User: The target is NAD(P)H-hydrate epimerase from Rhabditida: MLRMSSRKSPERSKGQVKYLSQNEAIAIDQELFTEYGFSVDQLMELAGLSCANAVVRLANKCDDILVISGPGNNGGDGLVCARHLKLFGYKPTVLYPKQSKSDLMSRLITQITKMEIPFIKEESIQNPSDIEKNFSFIVDAIFGFSFIPPLRPPFDRLIDIVARCKTRVLSIDIPSGWHVEDGPSAFSVAIKPYALISLTAPKMCAKHFDGTHFLGGRFVPNSLIDRYSLNLPEYPDFESIMVLSK
The starting design is a 94-residue minibinder: MLDFIERLLDLAAKYLGMGMPMNDIFDKLADELFPGDEDFGNELKDIMKKAYKAKYETDDDEEYKKSMKELEKLKKKYPDKASYVVVFEFTFLN

The two are predicted to dock like this:
Amino acid sequence: MLRMSSRKSPERSKGQVKYLSQNEAIAIDQELFTEYGFSVDQLMELAGLSCANAVVRLANKCDDILVISGPGNNGGDGLVCARHLKLFGYKPTVLYPKQSKSDLMSRLITQITKMEIPFIKEESIQNPSDIEKNFSFIVDAIFGFSFIPPLRPPFDRLIDIVARCKTRVLSIDIPSGWHVEDGPSAFSVAIKPYALISLTAPKMCAKHFDGTHFLGGRFVPNSLIDRYSLNLPEYPDFESIMVLSK
Amino acid sequence: MLDFIERLLDLAAKYLGMGMPMNDIFDKLADELFPGDEDFGNELKDIMKKAYKAKYETDDDEEYKKSMKELEKLKKKYPDKASYVVVFEFTFLN
């Protein structure tokens, strides 16, 4: 007589981090500002430091690193990342096609300029080879968790160029152009990053990511972890990033 | 609040996917999300149209800063709806 036995479900594993829906990611971010009193500056500085430390894990100081910043807060994380990389002795260059005129972003641009971090213009990037011949590592800081398709110029073209590059990519928060929950479109060329750094917690699209997966943004209060059942693993020691297991 | 954000995202994705201009999208969102609060909905959409245009279409820093001050005043005028203003800001101006 065949004996029936129950199998332990993989999703019952202790310490499995929650992957956020887009509405949960927005709600958590809102709660950090309105209920916990964080400022955009505070969270962006910590996020950008985490991103810089992820680059340090992946790149050499001799690498020429291209940071591509989008128009919103994900782009600001990229600018902060570039500033920290410069202080760490790395060689960042910034592409920031739609520069925000906000006070925060203007101050970040001033810092980057005064620290002699080069900007390049969008016009200098027409083909994948324009990136490949000058840069050995890309930081994708174009769009994060609030992205809603479809892509709009100039970012549709830039993302297509990055997706066709052979240069290794670290994507900040989400691979830019992916649907935040569903992942890459089957009907278009999509960025396939070498590494991803999720900020706060992974988004559902990260289930489609295969590569080195970091968690950063070490600012989440325990009460918020509990409220959303984030199941965040402990960060090692005092580090600003951790590697997530699959 | 999670249900509200989900509705907002679903509607925005629908209208963006249809190629609707942002001004028309803000009109639709105000009508569909705030049907019993027309004064608030009308004030929010009008400010969002100006802020969005200043940030993404005209690149007008002074008008953007003015519009962001208007959003702060709106949150004070409708304190029970301030969280909806913040969600719109993060969704469309972030």
């Amino acid at each position: 007589m065949l004996r029936m036995s129950s199998r332990k479900s993989p999703e019952r594993s202790k310490g499995q981090v929650k992957y956020l829906s887009q509405n949960e990611a927005i709600a958590i971010d809102q709660e950090l500002f309105t209920e916990y009193g964080f400022s955009v500056d505070q969270l962006m500085e910590l996020a950008g430091l985490s991103c810089a430390n992820a680059v340090v894990r992946l790149a050499n100081k001799c690498d020429d690193i291209l940071v591509i910043s989008g128009p919103g807060n994900n782009g600001g994380d990229g600018l902060v990342c570039a500033r920290h990389l410069k202080l760490f002795g790395y060689k960042p260059t910034v592409l920031y096609p739609k520069q925000s005129k906000s006070d925060l972003m203007s101050r970040l641009i001033t810092q980057i300029t005064k620290m002699e971090i080069p900007f390049i213009k969008e016009e200098s990037i027409q083909n994948p080879s324009d990136i490949e011949k000058n840069f050995s590592f890309i930081v994708d800081a174009i769009f994060g968790f609030s992205f809603i398709p479809p892509l709009r110029p100039p970012f549709d073209r830039l993302i297509d160029i990055v997706a066709r590059c052979k240069t290794r990519v670290l994507s900040i928060d989400i691979p830019s152009g992916w649907h935040v929950e569903d992942g890459p479109s089957a009907f278009s060329v999509a960025i396939k990053p070498y590494a991803l750094i999720s900020l706060t917690a992974p988004k559902m699209c990260a289930k489609h990511f295969d590569g080195t997966h970091f968690l950063g943004g070490r600012f989440v209060p325990n009460s918020l972890i509990d409220r959303y059942s984030l199941n965040l693993p402990e960060y090692p020691d005092f580090e600003s990033i951790m590697v997530l297991s699959k | 609040m999670l249900d509200f954000i989900e509705r907002l995202l679903d509607l925005a994705a629908k209208y963006l996917g249809m190629g609707m201009p942002m001004n028309d999208i803000f009109d639709k969102l105000a009508d569909e999300l705030f049907p019993g609060d027309e004064d608030f909905g009308n004030e929010l959409k009008d400010i969002m149209k100006k802020a969005y245009k200043a940030k993404y279409e005209t690149d007008d820093d002074e008008e953007y800063k003015k519009s962001m001050k208007e959003l702060e005043k709106l949150k004070k005028k409708y304190p029970d709806k301030a969280s909806y203003v913040v969600v719109f800001e993060f969704t469309f101006l972030n």
Where do they meet?

Expert: The binder's helix 1 lies against target Gln22, Asn23, Ile26 and Ala27 and reaches Ile148 in a loop. Helix 5 meets target Gln30 and Phe33, while helix 3 meets Pro71 and Arg152. All structures and outcomes here are computed predictions, not measurements.

User: In the first round, would the binder mutation p.Tyr56Glu be a gain or a loss for binding?

Expert: A predicted loss. Tyr56 in helix 3 rests against target Pro71, and with glutamate the binder cannot be placed reliably. A charged side chain probably substitutes poorly for a ring lying against proline.

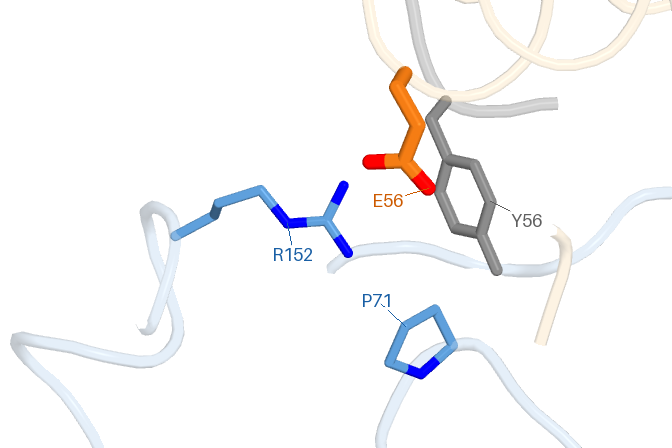
Binder p.Tyr56Glu, with the old side chain gray, the new one orange, and target Pro71 and Arg152 blue. Throughout, dashed lines are the polar contacts of just the one model drawn; some don't hold up in repeat predictions, and the text doesn't count them.

User: Is binding diminished in the p.Ile5Lys variant?

Expert: Yes, greatly, in the prediction. Ile5 in helix 1 nestles among target Asn23, Ile26 and Ala27. Lysine yields no dependable arrangement, plausibly because burying a charge in this largely nonpolar patch is costly.

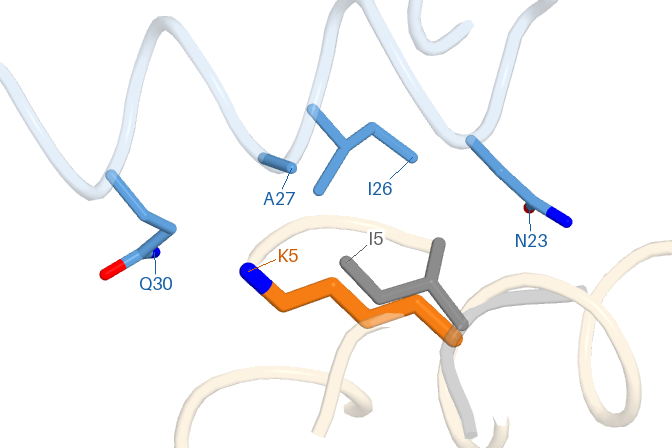
Binder p.Ile5Lys beside target Asn23, Ile26, Ala27 and Gln30.

User: Is p.Leu16Ser better, worse or the same as the best design so far?

Expert: Worse, as modelled, so the starting design stands. Leu16 in helix 1 touches target Ile148, whereas the serine variant's placement is uncertain. Serine may be too small and polar for that hydrophobic loop.

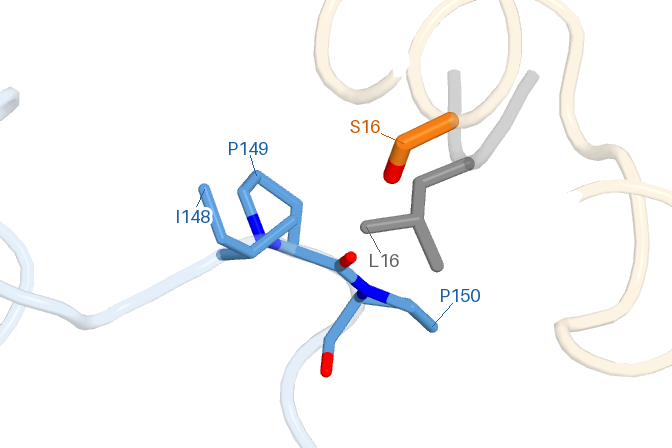
Binder p.Leu16Ser near target Ile148, Pro149 and Pro150.

User: Would p.Ala13Tyr be a gain or a loss?

Expert: A large predicted gain, and it is carried forward. Ala13 in helix 1 only grazes target Ile148. Tyrosine lies against target Gln22, Ile148, Pro149 and His179, and hydrogen-bonds to Gln22 and the Phe147 backbone. It appears to fill vacant space with a ring while offering a hydroxyl to polar neighbours.

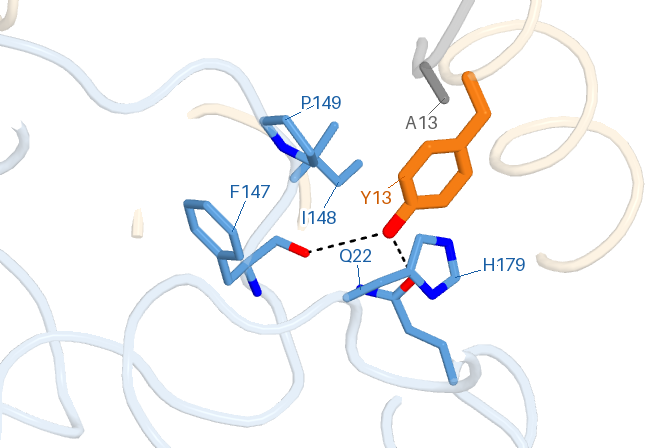
Binder p.Ala13Tyr among target Gln22, Phe147, Ile148, Pro149 and His179.

User: Does p.Glu6Gln/p.Lys65Tyr/p.Phe92Trp diminish binding?

Expert: No, predicted binding is about the same, and the mutations are not kept. Gln6 adds a hydrogen bond to target Asn23, which glutamate already touches. Binder positions 65 and 92 give up faint contacts with target Lys101 and Ile148, respectively. These changes may be minor or may cancel.

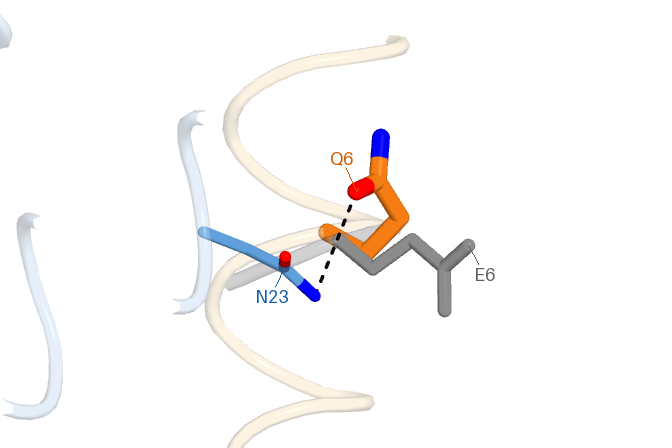
Binder p.Glu6Gln beside target Asn23.

User: How does p.Tyr13Met/p.Tyr52Glu/p.Val86Leu compare with the best design so far?

Expert: It is predicted to be worse. Met13 retains only target Ile148, losing the tyrosine's hydrogen bonds. Glu52 replaces a hydrogen bond and packing against target Arg152 with a salt bridge, and Leu86, like valine, only skims the target. Losing Tyr13 is a likely cause, though it is not isolated.

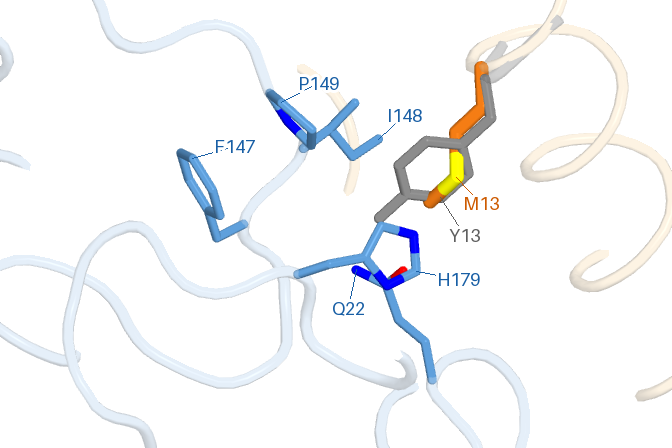
Binder p.Tyr13Met among target Gln22, Phe147, Ile148, Pro149 and His179.

User: Would p.Ala12Phe/p.Lys55Phe/p.Tyr56Asp be a gain or a loss?

Expert: A computed loss. Phe12 newly reaches target Ile148, Phe55 firms up a faint contact with Pro71, and Asp56 adds a salt bridge to Arg152. However, binder Tyr13 loses its bond to the target Phe147 backbone. The additions may not repay that disturbance or the removal of the Tyr56 ring.

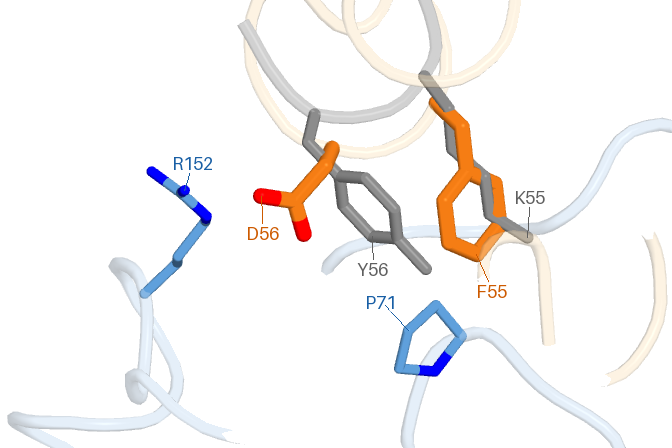
Binder p.Tyr56Asp/p.Lys55Phe near target Pro71 and Arg152.

User: Is binding diminished with p.Leu2Ile/p.Ser83Asn/p.Asn94His?

Expert: Yes, sharply, as modelled. Ile2 lacks the backbone hydrogen bond that Leu2 makes to target Asn23, and Asn83 merely brushes the target. At the binder's tail, His94 still bonds to target Asn73 but no longer to Ser146. Either missing bond could contribute.

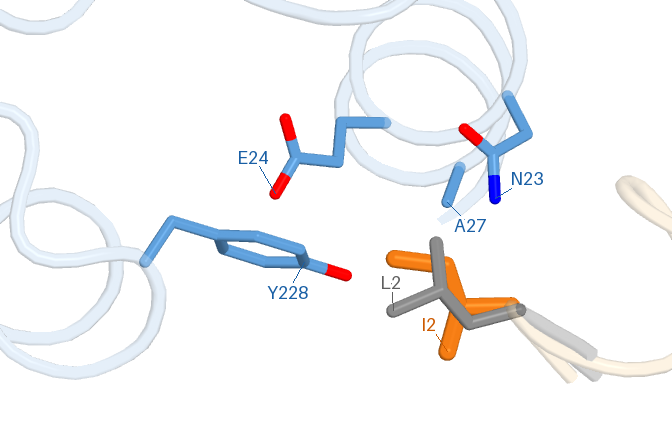
Binder p.Leu2Ile beside target Asn23, Glu24, Ala27 and Tyr228.

User: Is p.Glu6Lys/p.Ala12Val/p.Leu16Tyr better, worse or the same?

Expert: Better in the prediction, so these helix 1 mutations join Tyr13. Lys6 keeps the contact with target Asn23, Val12 edges up to Ile148, and Tyr16 covers Pro150 as well as the Pro149 that leucine touches. Broader coverage of this loop may help, but no single mutation can be credited.

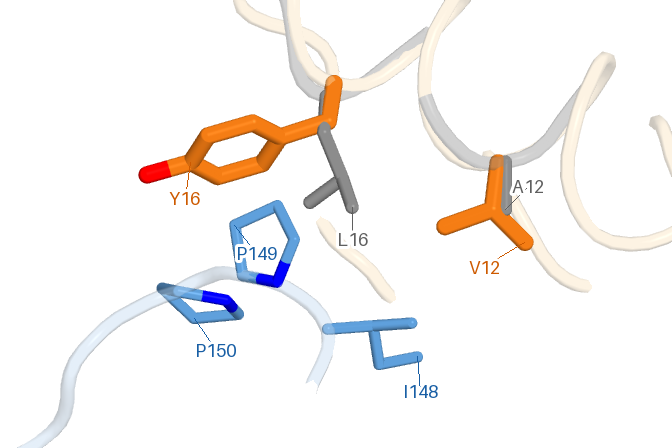
Binder p.Leu16Tyr/p.Ala12Val near target Ile148, Pro149 and Pro150.

User: Would p.Tyr56Arg be a gain or a loss?

Expert: A large predicted loss. Tyr56 now leans on target Arg152, while arginine finds no lasting partner. Like charges may repel, but glutamate also fares poorly here, which suggests that the uncharged ring itself matters.

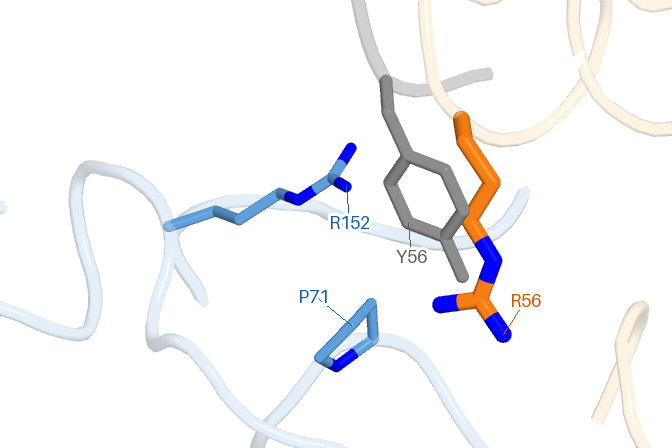
Binder p.Tyr56Arg near target Pro71 and Arg152.

User: Does p.Phe90Ile diminish binding?

Expert: No, predicted binding is enhanced, and the mutation is kept. Phe90 in helix 5 touches target Ile26, Phe145 and Ser146. Isoleucine keeps Ile26 and Phe145 and adds Asp29, Gln30 and Phe33. The smaller, branched side chain seems to sit more snugly against the target helix.

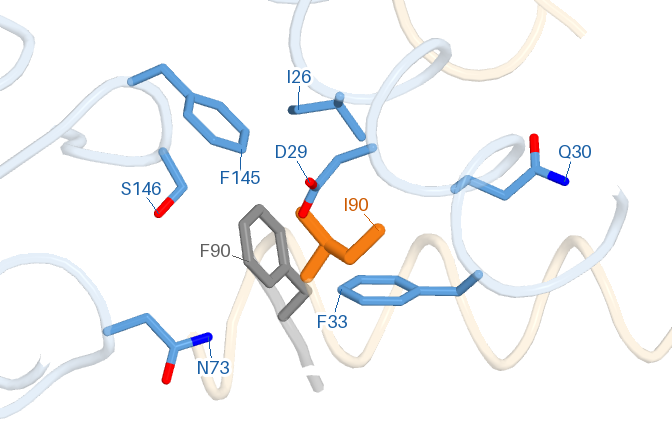
Binder p.Phe90Ile among target Ile26, Asp29, Gln30, Phe33 and Phe145.

User: Is p.Ile5Ser/p.Asp61Gln/p.Thr91His better or worse than the best design so far, or the same?

Expert: Far worse, as computed, with no reliable placement. Beforehand, Ile5 sits in the patch around target Ile26, Asp61 touches target Lys101, and Thr91 grazes target Ile26, Ser146 and Ile148. Losing the isoleucine's packing is a plausible cause, though the other mutations may contribute.

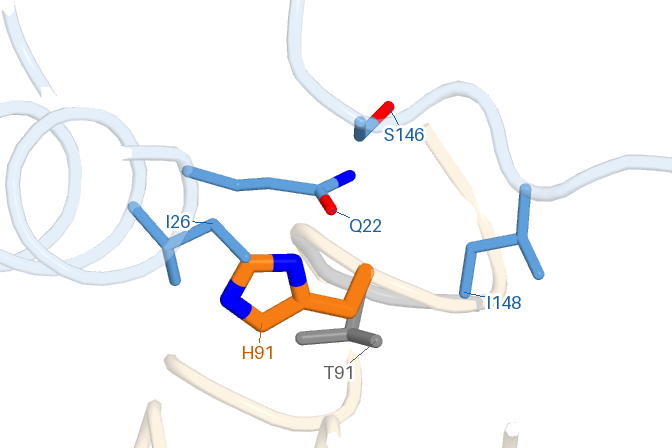
Binder p.Thr91His, overlaid on the earlier pose, near target Gln22, Ile26, Ser146 and Ile148.

User: Would p.Lys6Leu/p.Tyr16Trp/p.Asp59His be a gain or a loss?

Expert: A large modelled loss. In the best design so far, Lys6 meets target Asn23, Tyr16 covers Pro149 and Pro150, and Asp59 skims Lys101. The variant has no trustworthy structure of the complex, so contacts cannot identify the cause.

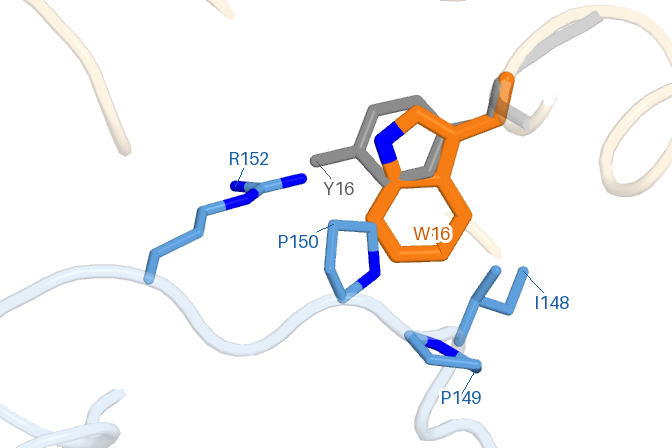
Binder p.Tyr16Trp, overlaid on the earlier pose, near target Ile148, Pro149, Pro150 and Arg152.

User: Is binding diminished by p.Ile5Lys in the present design?

Expert: Yes, the predicted drop is again large. Ile5 still lies against target Asn23, Ile26 and Ala27, and lysine again leaves the binder's position unresolved. Improvements elsewhere apparently cannot compensate.

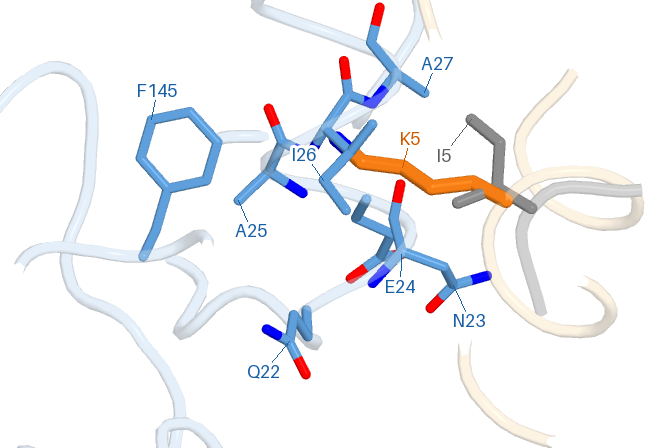
Binder p.Ile5Lys, overlaid on the earlier pose, near target Asn23, Ile26, Ala27 and Phe145.

User: Is p.Leu2Tyr better, worse or the same?

Expert: Far worse in the prediction. Leu2, at the start of helix 1, touches target Glu24 and Tyr228 and bonds through its backbone to Asn23. Tyrosine touches Asn23 and Glu24 but loses that bond and Tyr228. Its bulk may displace the helix tip.

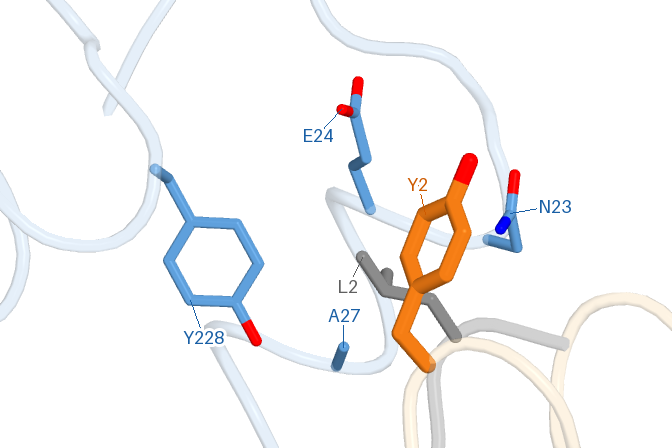
Binder p.Leu2Tyr beside target Asn23, Glu24, Ala27 and Tyr228.

User: Would p.Ile5Arg be a gain or a loss?

Expert: A large predicted loss. The isoleucine's fit against target Asn23, Ile26 and Ala27 gives way to an uncertain complex. Together with the lysine and serine rounds, this suggests that the patch needs a compact hydrophobic side chain.

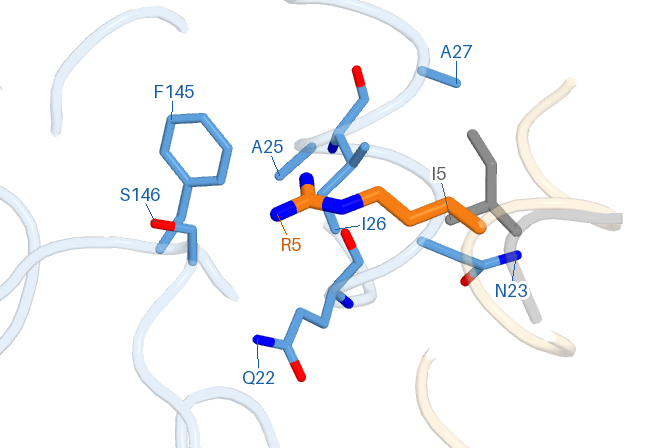
Binder p.Ile5Arg, overlaid on the earlier pose, near target Asn23, Ile26, Ala27 and Phe145.

User: Does p.Tyr16Leu/p.Asp61Tyr/p.Asn94Phe diminish binding?

Expert: No, modelled binding is enhanced, and all three are kept. Asn94 contacts only target Asn73, whereas Phe94 also reaches Phe33 and Val40 while bonding backbone to backbone with Asn73. Tyr61 preserves the contact with target Lys101, and Leu16 touches the Pro149 loop more lightly than tyrosine. The tail's new hydrophobic packing may explain the gain, but it is not tested alone.

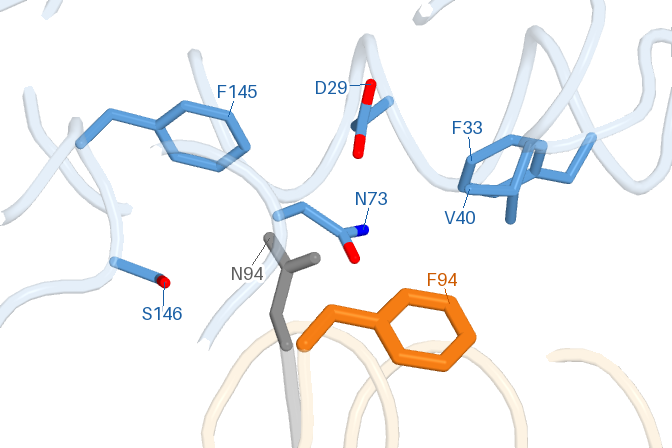
Binder p.Asn94Phe among target Phe33, Val40, Asn73 and Phe145.

User: Which design is best overall?

Expert: The one carrying p.Glu6Lys/p.Ala12Val/p.Ala13Tyr/p.Asp61Tyr/p.Phe90Ile/p.Asn94Phe, predicted to bind far better than the start: MLDFIKRLLDLVYKYLGMGMPMNDIFDKLADELFPGDEDFGNELKDIMKKAYKAKYETDDYEEYKKSMKELEKLKKKYPDKASYVVVFEITFLF

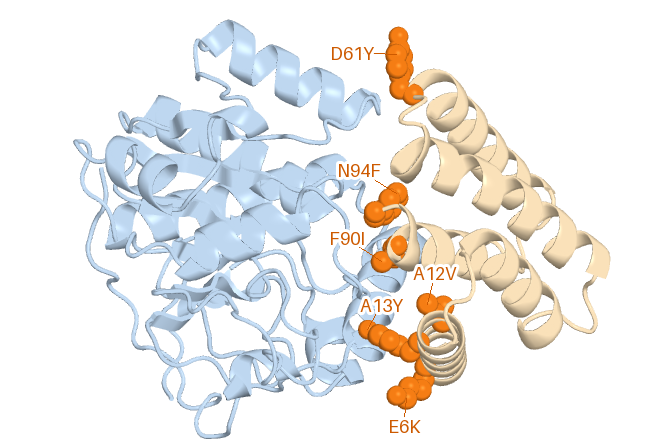
The final complex, with the target pale blue, the binder pale orange, and side chains that differ from the start as orange spheres.

User: What does this target want from a binder?

Expert: The predictions favor closely fitted hydrophobic side chains supported by hydrogen bonds. On binder helix 1, that means Leu2 and Ile5 against the target helix bearing Asn23 and Ile26, and Tyr13 spanning target Gln22 and the Ile148 loop. Binder position 16 accommodates leucine or tyrosine. Helix 3 does best with aromatic Tyr56 near target Pro71 and Arg152, and helix 5 with branched Ile90 against target Ile26, Phe33 and Phe145. Binder Phe94 looks useful, although it, Lys6, Val12 and Tyr61 are supported only in combination.

The predictions disfavor charged or polar residues at binder position 5, either charge at 56, serine at 16, and replacing Leu2 or Tyr13. Extra bulk or a new salt bridge does not by itself promise a gain: larger seems to help where there is room, as at 13, while smaller does better at 90.